# Design review: a nanobody against CsgC

The target is the curli assembly protein CsgC from Alcaligenaceae.

Target sequence: MNVDADIQVWLETVAGTQPSVIVPYVQSAGGGPLHYEIQAVREGPQGRAVIRQGSNVTLAAGKPTALSNMAISRNSGETCDIVIFITGKEGSLPESGRSYQFPCPD

Starting nanobody, numbered sequentially like the target: EVQLVESGGGLVQAGGSLGLSCSASGLTFRLVLMGWYRQAPGKQREFVARITGGGSTSYADTVKGRFTISRDNAKNTVYLQMNSLKPEDTAVYYCSSLDFLAQDYWGQGTLVTVSS

Here is the predicted structure of the unmutated complex.
């Protein structure tokens, strides 16, 4: 249950990639261990497609840490969202767990 | 144990409105993606709308401008307000959830019939 309230999460898109490759980053002033789950969720006429990645990582205090890269493609007409969950413990979402939402790149 | 229970289905005239709700338990509701799908007789189940834990919404093209998804985290409930209903909106509407481990949960559905 060690999710830091000052955690910052953002995405960077790798220039020139097809399909678009994103790199999620996380930074915390205090650092320490955390668990993350990344979901890319596409919804369309044919249903839902989900790509899920998750791992444990130990943050260095005050320094950005890159998480797993993800290649994102989508069909015309699909919705597409990236959701990143940060928790202090693998396999659980404690009351202090957080989620961060981003649109998929074009 | 995760449970999703839909309510609000019924018979409505074309051009009318109907509100659906879905009560959820067994989840950390504020963090999970909630959605609505529908299945008309003899058709495949299709996406209608979804709302993320953070409140971001998306809709199928066929319902944009007519349907609104919303959530009330204090009540563990997601809603679908359906306006300007058409006979082609007739279907069983299913509430769905996707937890942070990407596990799907589904309700048993509520029938919406739109008469001409």

All structures and binding effects described here are computed, not measured.

## Y59L/L98Y/D104G

This variant is predicted to bind far worse than the starting design and yields no reliable pose. In the original CDR3, L98 rests against target V41, R48 and V50, and D104 forms a salt bridge with that same R48. Tyrosine may crowd this patch, while glycine cannot pair with a charge. Y59 in CDR2 only grazes the target.

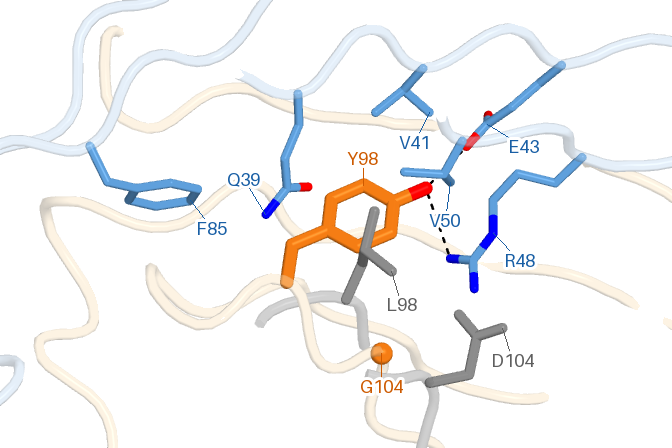
L98Y and D104G near target V41, R48 and V50, with old side chains gray, new ones orange and target residues blue. The close-ups each come from a single predicted structure, whose polar contacts are dashed; the text goes by what most predictions agree on, which may be fewer bonds.

## L101F/A102L

Predicted affinity decreases sharply. In the starting CDR3, L101 lies against target E37 and R52, and A102 also touches R52. Enlarging both neighbors may overfill the space, but there is no dependable model to check this against.

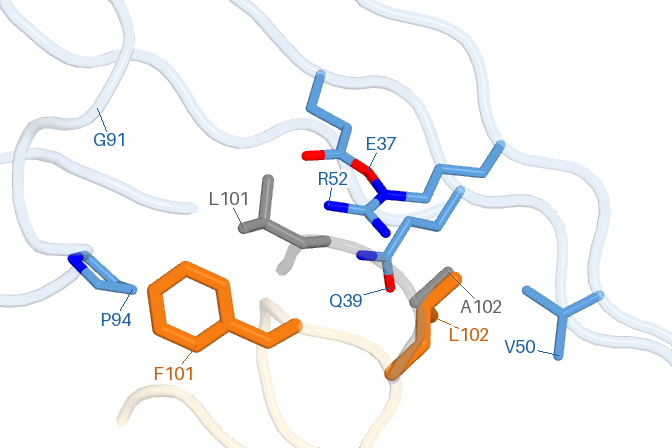
L101F and A102L near target E37 and R52.

## R30N/L31E/S96T

The calculation disfavors this variant. In CDR1, R30 hydrogen-bonds to the backbone of target E95 and G97, whereas asparagine hardly reaches the loop. L31 trades packing against target L93, G97 and R98 for glutamate hydrogen bonds to G97 and S99, which may be poor compensation for nonpolar contact. Threonine at CDR3 position 96 preserves the bond to target R48.

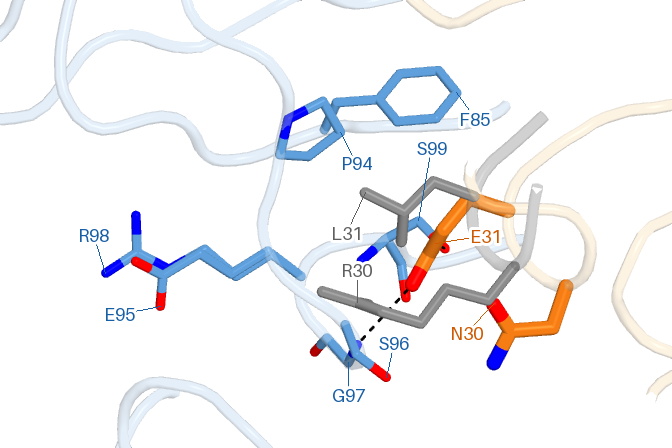
L31E and R30N beside target residues P94 through S99.

## T52A/F100P

This pair is predicted to stabilize the complex and becomes the incumbent. In CDR2, T52 touched target Q101, while the smaller alanine nestles against S99, Y100 and Q101. In CDR3, proline gives up phenylalanine's contacts with target G91 through L93 but keeps E37, F85 and the backbone hydrogen bond to Q39.

The pose shifts: binder L31 gains target T87 and a backbone bond to S99, L33 meets target V83, and R30 loses its loop bonds. A closer CDR2 fit, a stiffer CDR3 or both could explain the gain.

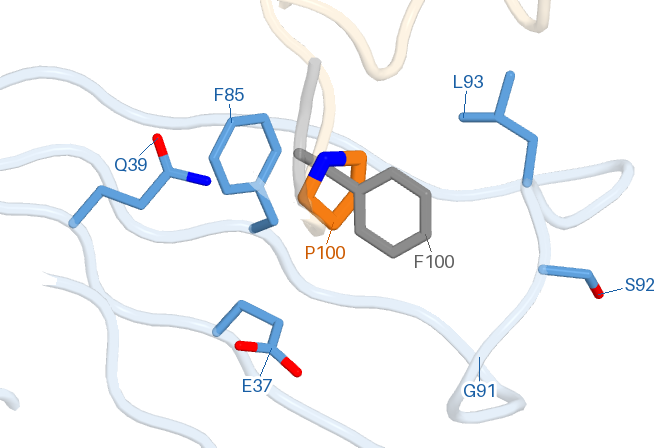
F100P near target E37, Q39, F85 and L93.

## R50K/L101Y

By the score, this variant is far inferior to the incumbent. R50 in CDR2 bridges target E43 and D81 and hydrogen-bonds to Q101; lysine retains only the D81 salt bridge and bonds to T79. Tyrosine extends CDR3 to target E37, R52 and G91, where leucine made little contact. Meanwhile, binder L31 loses target F85, T87 and S99, and the losses may together outweigh tyrosine's reach.

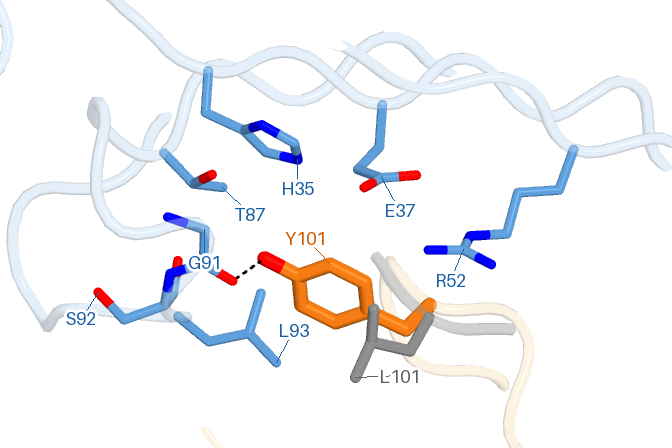
L101Y near target E37, R52 and G91.

## L31F/G53S

These changes are predicted to destabilize the complex greatly, and the contacts do not show why. Phenylalanine in CDR1 keeps leucine's partners, target F85, T87, G97 and R98, while serine in CDR2 adds hydrogen bonding to target S99. The rigid ring might fit less comfortably than leucine.

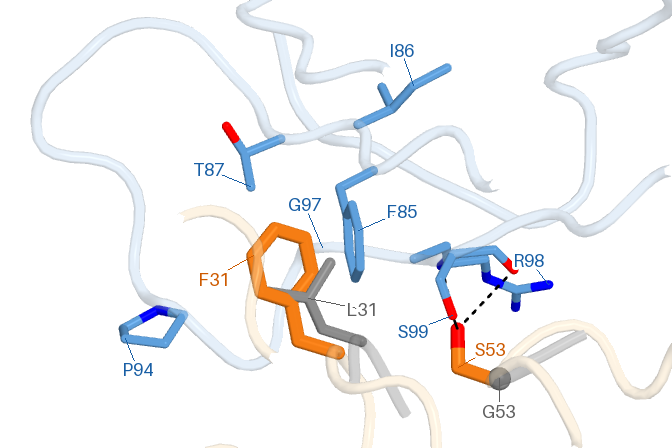
L31F and G53S near target F85, T87, R98 and S99.

## T28I/L31G/S56L

The variant is strongly disfavored, with no trustworthy pose. Glycine removes the CDR1 side chain that sits against target F85 and T87. Leucine at CDR2 position 56 removes a hydroxyl that bonds to the backbone of target Q101. Either loss could matter, whereas binder T28 only brushes the target's P94 and E95.

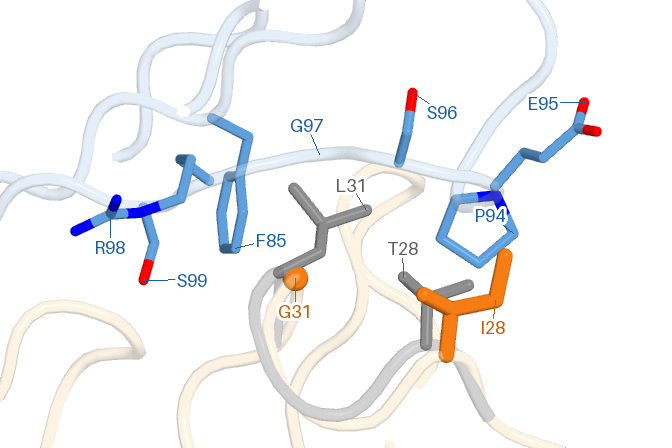
L31G and T28I near target F85 and residues P94 through S99.

## I51Q/L101V

A large decrease in predicted affinity follows, and the pose is uncertain. The incumbent's contacts offer little explanation, since I51 in CDR2 merely skims target Q101, and L101 in CDR3 skims target Q39 and R52. Isoleucine at this position usually faces the nanobody core, so glutamine may disturb the loop's support.

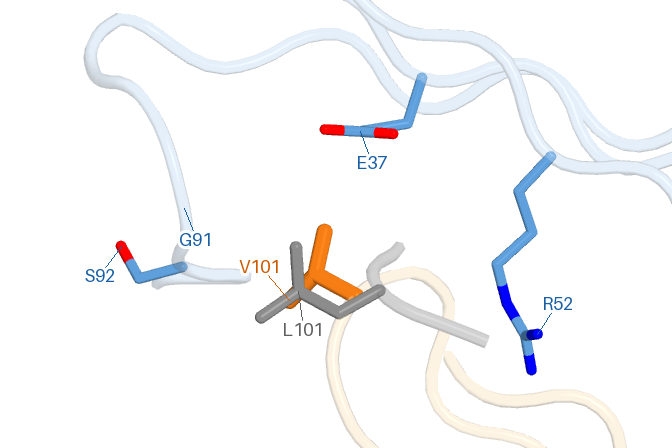
L101V near target E37, R52, G91 and S92.

## L31S/S56Y/P100F

This combination is predicted to bind much worse and cannot be placed reliably. Serine strips nonpolar bulk from CDR1, tyrosine puts a large ring where S56 sits close to target Q101, and phenylalanine returns to CDR3 beside target E37 and F85. With the other changes present, this does not isolate proline's value.

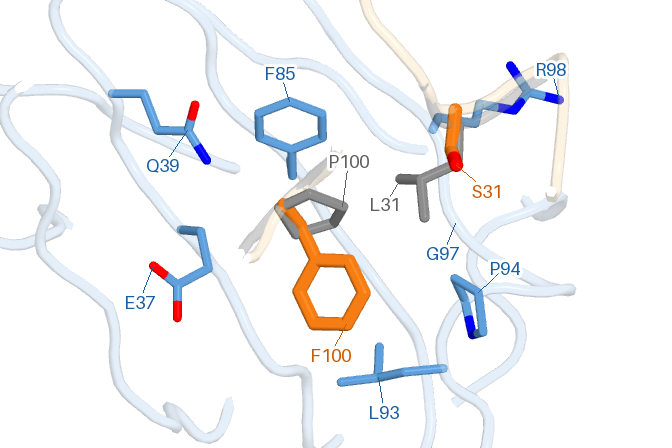
L31S and P100F near target E37, Q39, F85 and R98.

## L31S/R50K

The score ranks this pair far below the incumbent, again without a credible pose. Serine is probably too small and polar to replace L31 against target F85 and T87. Lysine keeps R50's charge but lacks the broad guanidinium group that spans target E43 and D81. Their separate costs are unknown.

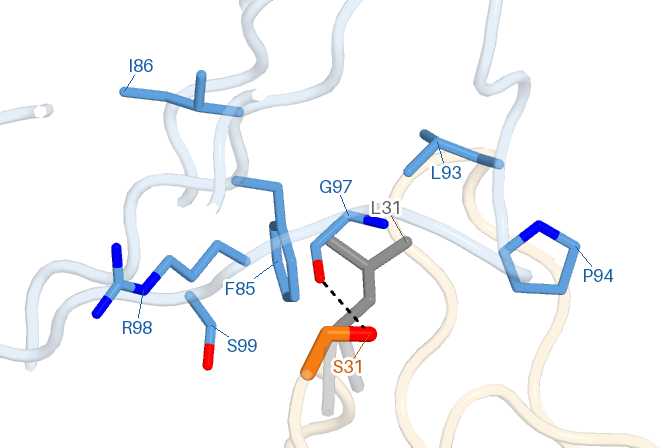
L31S near target F85, G97, R98 and S99.

## L33R/D104N

The complex is predicted to be much less stable, and no clear binding mode emerges. Arginine places a long, charged side chain where L33 in CDR1 meets the nonpolar target V83. Asparagine neutralizes D104 in CDR3, removing the charge that pairs with target R48. Both are plausible mismatches.

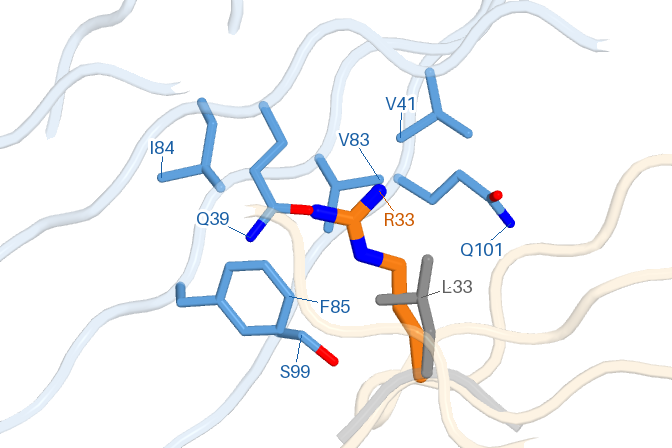
L33R near target V41, V83 and F85, with the variant laid onto the earlier design's pose.

## T57A/L101Y

Predicted affinity increases, and this variant becomes the incumbent. Where L101 made glancing contacts, tyrosine lies against target E37, G91 and S92 and hydrogen-bonds to the G91 backbone. CDR2 position 57 stays marginal to the interface as alanine.

Tyrosine's ring and hydroxyl seem the likelier source of the gain, though they are not tested alone. The contrast with R50K/L101Y suggests that lysine was costly there, or that T57A helps indirectly.

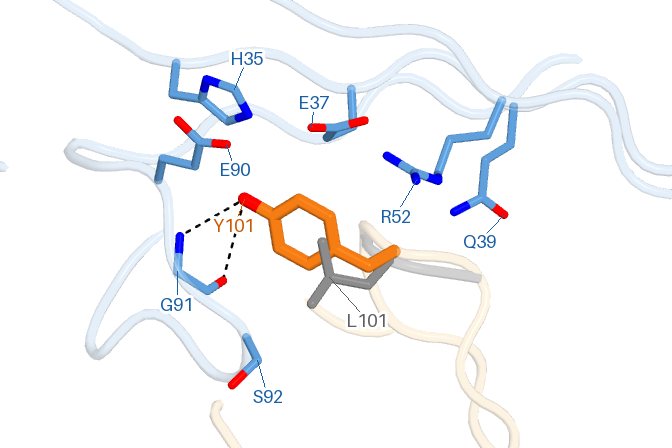
L101Y near target E37, G91 and S92.

## R30S/G53S/G54D

The calculation favors these changes, and all are carried forward. R30 in CDR1 sat close to the like-charged target R98; serine removes that likely repulsion and bonds to the G97 backbone. In CDR2, S53 adds side-chain hydrogen bonds to target S99, while D54 keeps glycine's backbone pairing with S99 and gains contact with target Y100.

Credit cannot be divided, but G53S is evidently tolerated here, which casts suspicion on phenylalanine in L31F/G53S.

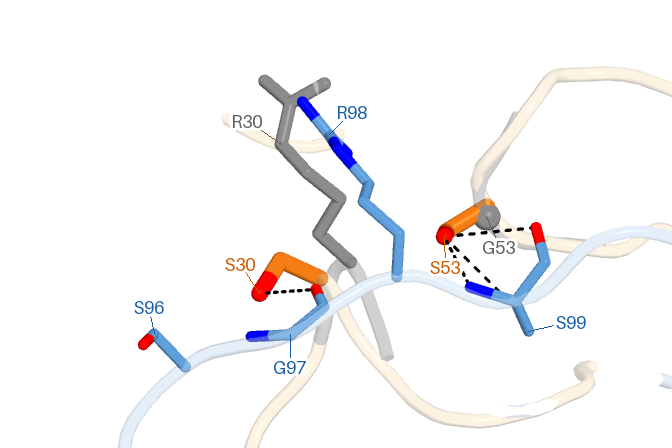
R30S and G53S beside target S96, G97, R98 and S99.

## L27R/R50G

This variant is inferior to the incumbent by the score. Glycine erases R50's salt bridges to target E43 and D81 and its bond to Q101. Arginine at CDR1 position 27 reaches target E95, but the pose shifts and binder T28 loses its hold on target L93, P94 and S96. The missing charge pairs are a likely cause.

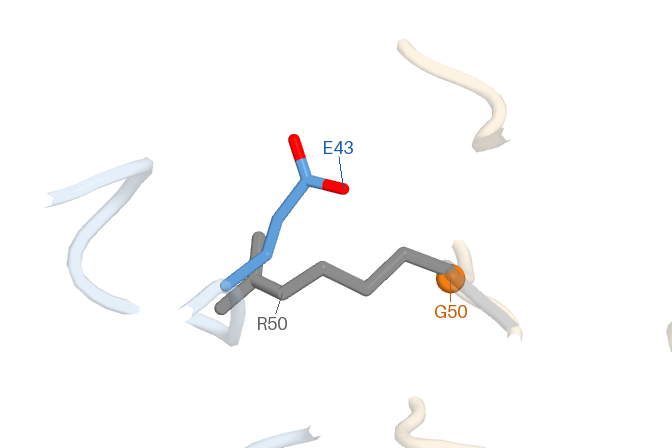
R50G near target E43, with the old binder laid onto the new pose.

## S30G/P100A

Binding is predicted to be worse. Alanine in CDR3 retains proline's contacts with target E37, Q39 and F85 but loses L93. Glycine in CDR1 swaps serine's bond to target G97 for backbone pairing with S99, and neighboring L31 slips off target F85 and P94. Both changes add flexibility, which may loosen the fit.

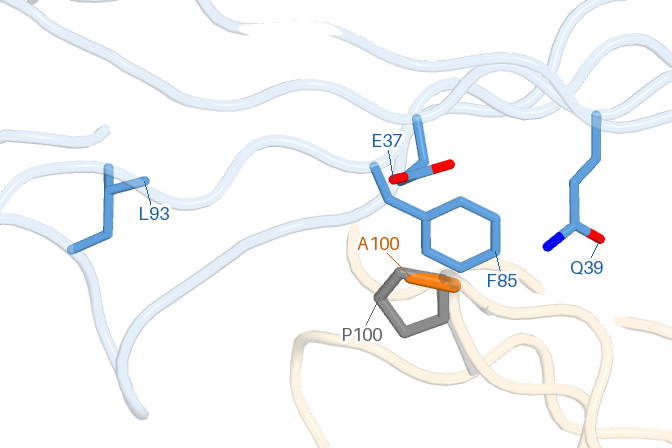
P100A near target E37, Q39, F85 and L93.

## R50K/Y101Q

Predicted affinity is essentially unchanged, so the incumbent stays. Lysine keeps the salt bridge to target D81 but loses E43. Glutamine in CDR3 exchanges tyrosine's contacts with target E37 and G91 for hydrogen bonds to R52. Either these offset a cost from lysine, or the reinforced CDR2 now tolerates it. R50K therefore depends on context.

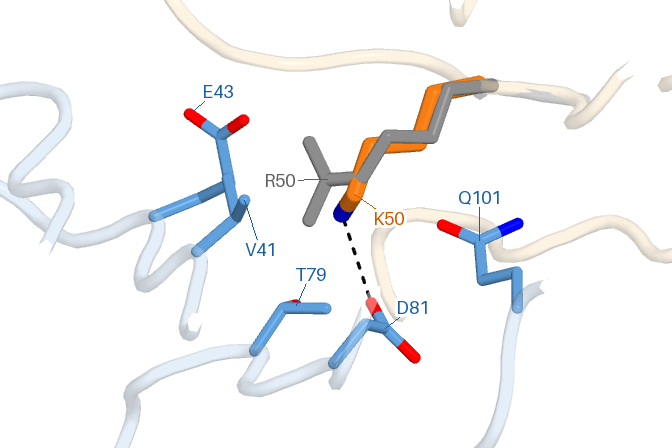
R50K near target V41, E43, D81 and Q101.

## A52G/S53T/P100Y

The calculation heavily disfavors this variant. In CDR2, glycine loses alanine's packing along target S99 through Q101, and threonine loses serine's hydrogen bonds to S99. Tyrosine in CDR3 keeps target E37, Q39 and F85 but not L93, and binder T28 loses its packing on the target loop. CDR2's detachment from the strand may be the main cost.

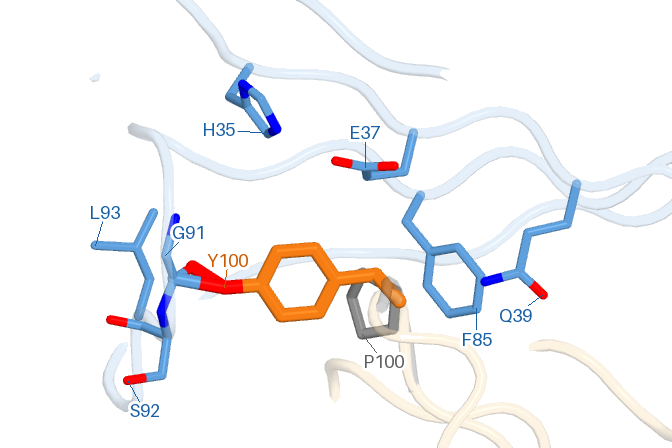
P100Y near target E37, Q39, F85 and L93.

## The resulting design

The best design carries R30S/T52A/G53S/G54D/T57A/F100P/L101Y. It is predicted to bind far better than the starting nanobody, with a confidently modelled interface.

Final sequence: EVQLVESGGGLVQAGGSLGLSCSASGLTFSLVLMGWYRQAPGKQREFVARIASDGSASYADTVKGRFTISRDNAKNTVYLQMNSLKPEDTAVYYCSSLDPYAQDYWGQGTLVTVSS

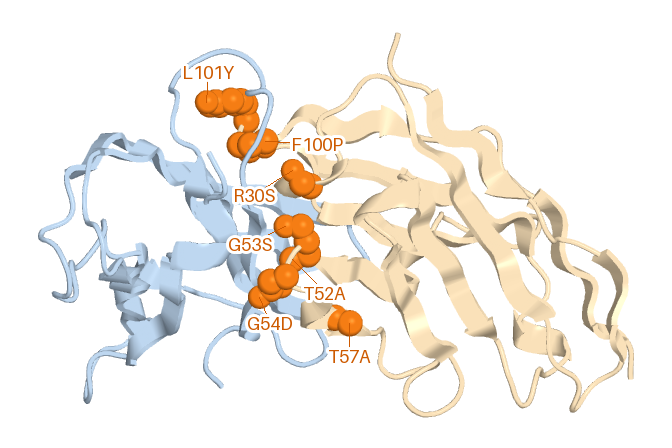
The whole complex, with the target pale blue, the binder pale orange and side chains that differ from the start as orange spheres.

## What the predictions favor against CsgC

Because every variant combines changes, these preferences are inferences.

Along the target strand from S99 to Q101, the predictions favor a close-fitting CDR2: alanine at 52, serines at 53 and 56, and backbone pairing at 54, where aspartate also touches target Y100. Variants with glycine at 52, threonine at 53 or bulky residues at 56 fare poorly.

The target's nonpolar surface suits leucine at binder position 31, against F85 and T87, and at 33, against V83. Every variant replacing either is disfavored. Binder T28 and S30 hold the adjacent loop, and serine at 30 avoids a positive charge beside target R98.

In CDR3, the favored residues are proline at 100, against target E37, F85 and L93 with a backbone bond to Q39, and tyrosine at 101, reaching the G91 backbone. Glutamine at 101 is a possible alternative, seen only alongside R50K.

The predictions also favor complementary charges: binder D104 against target R48, and binder R50 between target E43 and D81, flanked by framework Y37 and F47. Lysine at 50 is tolerated in only one setting, and every variant that removes either charge is predicted to bind worse.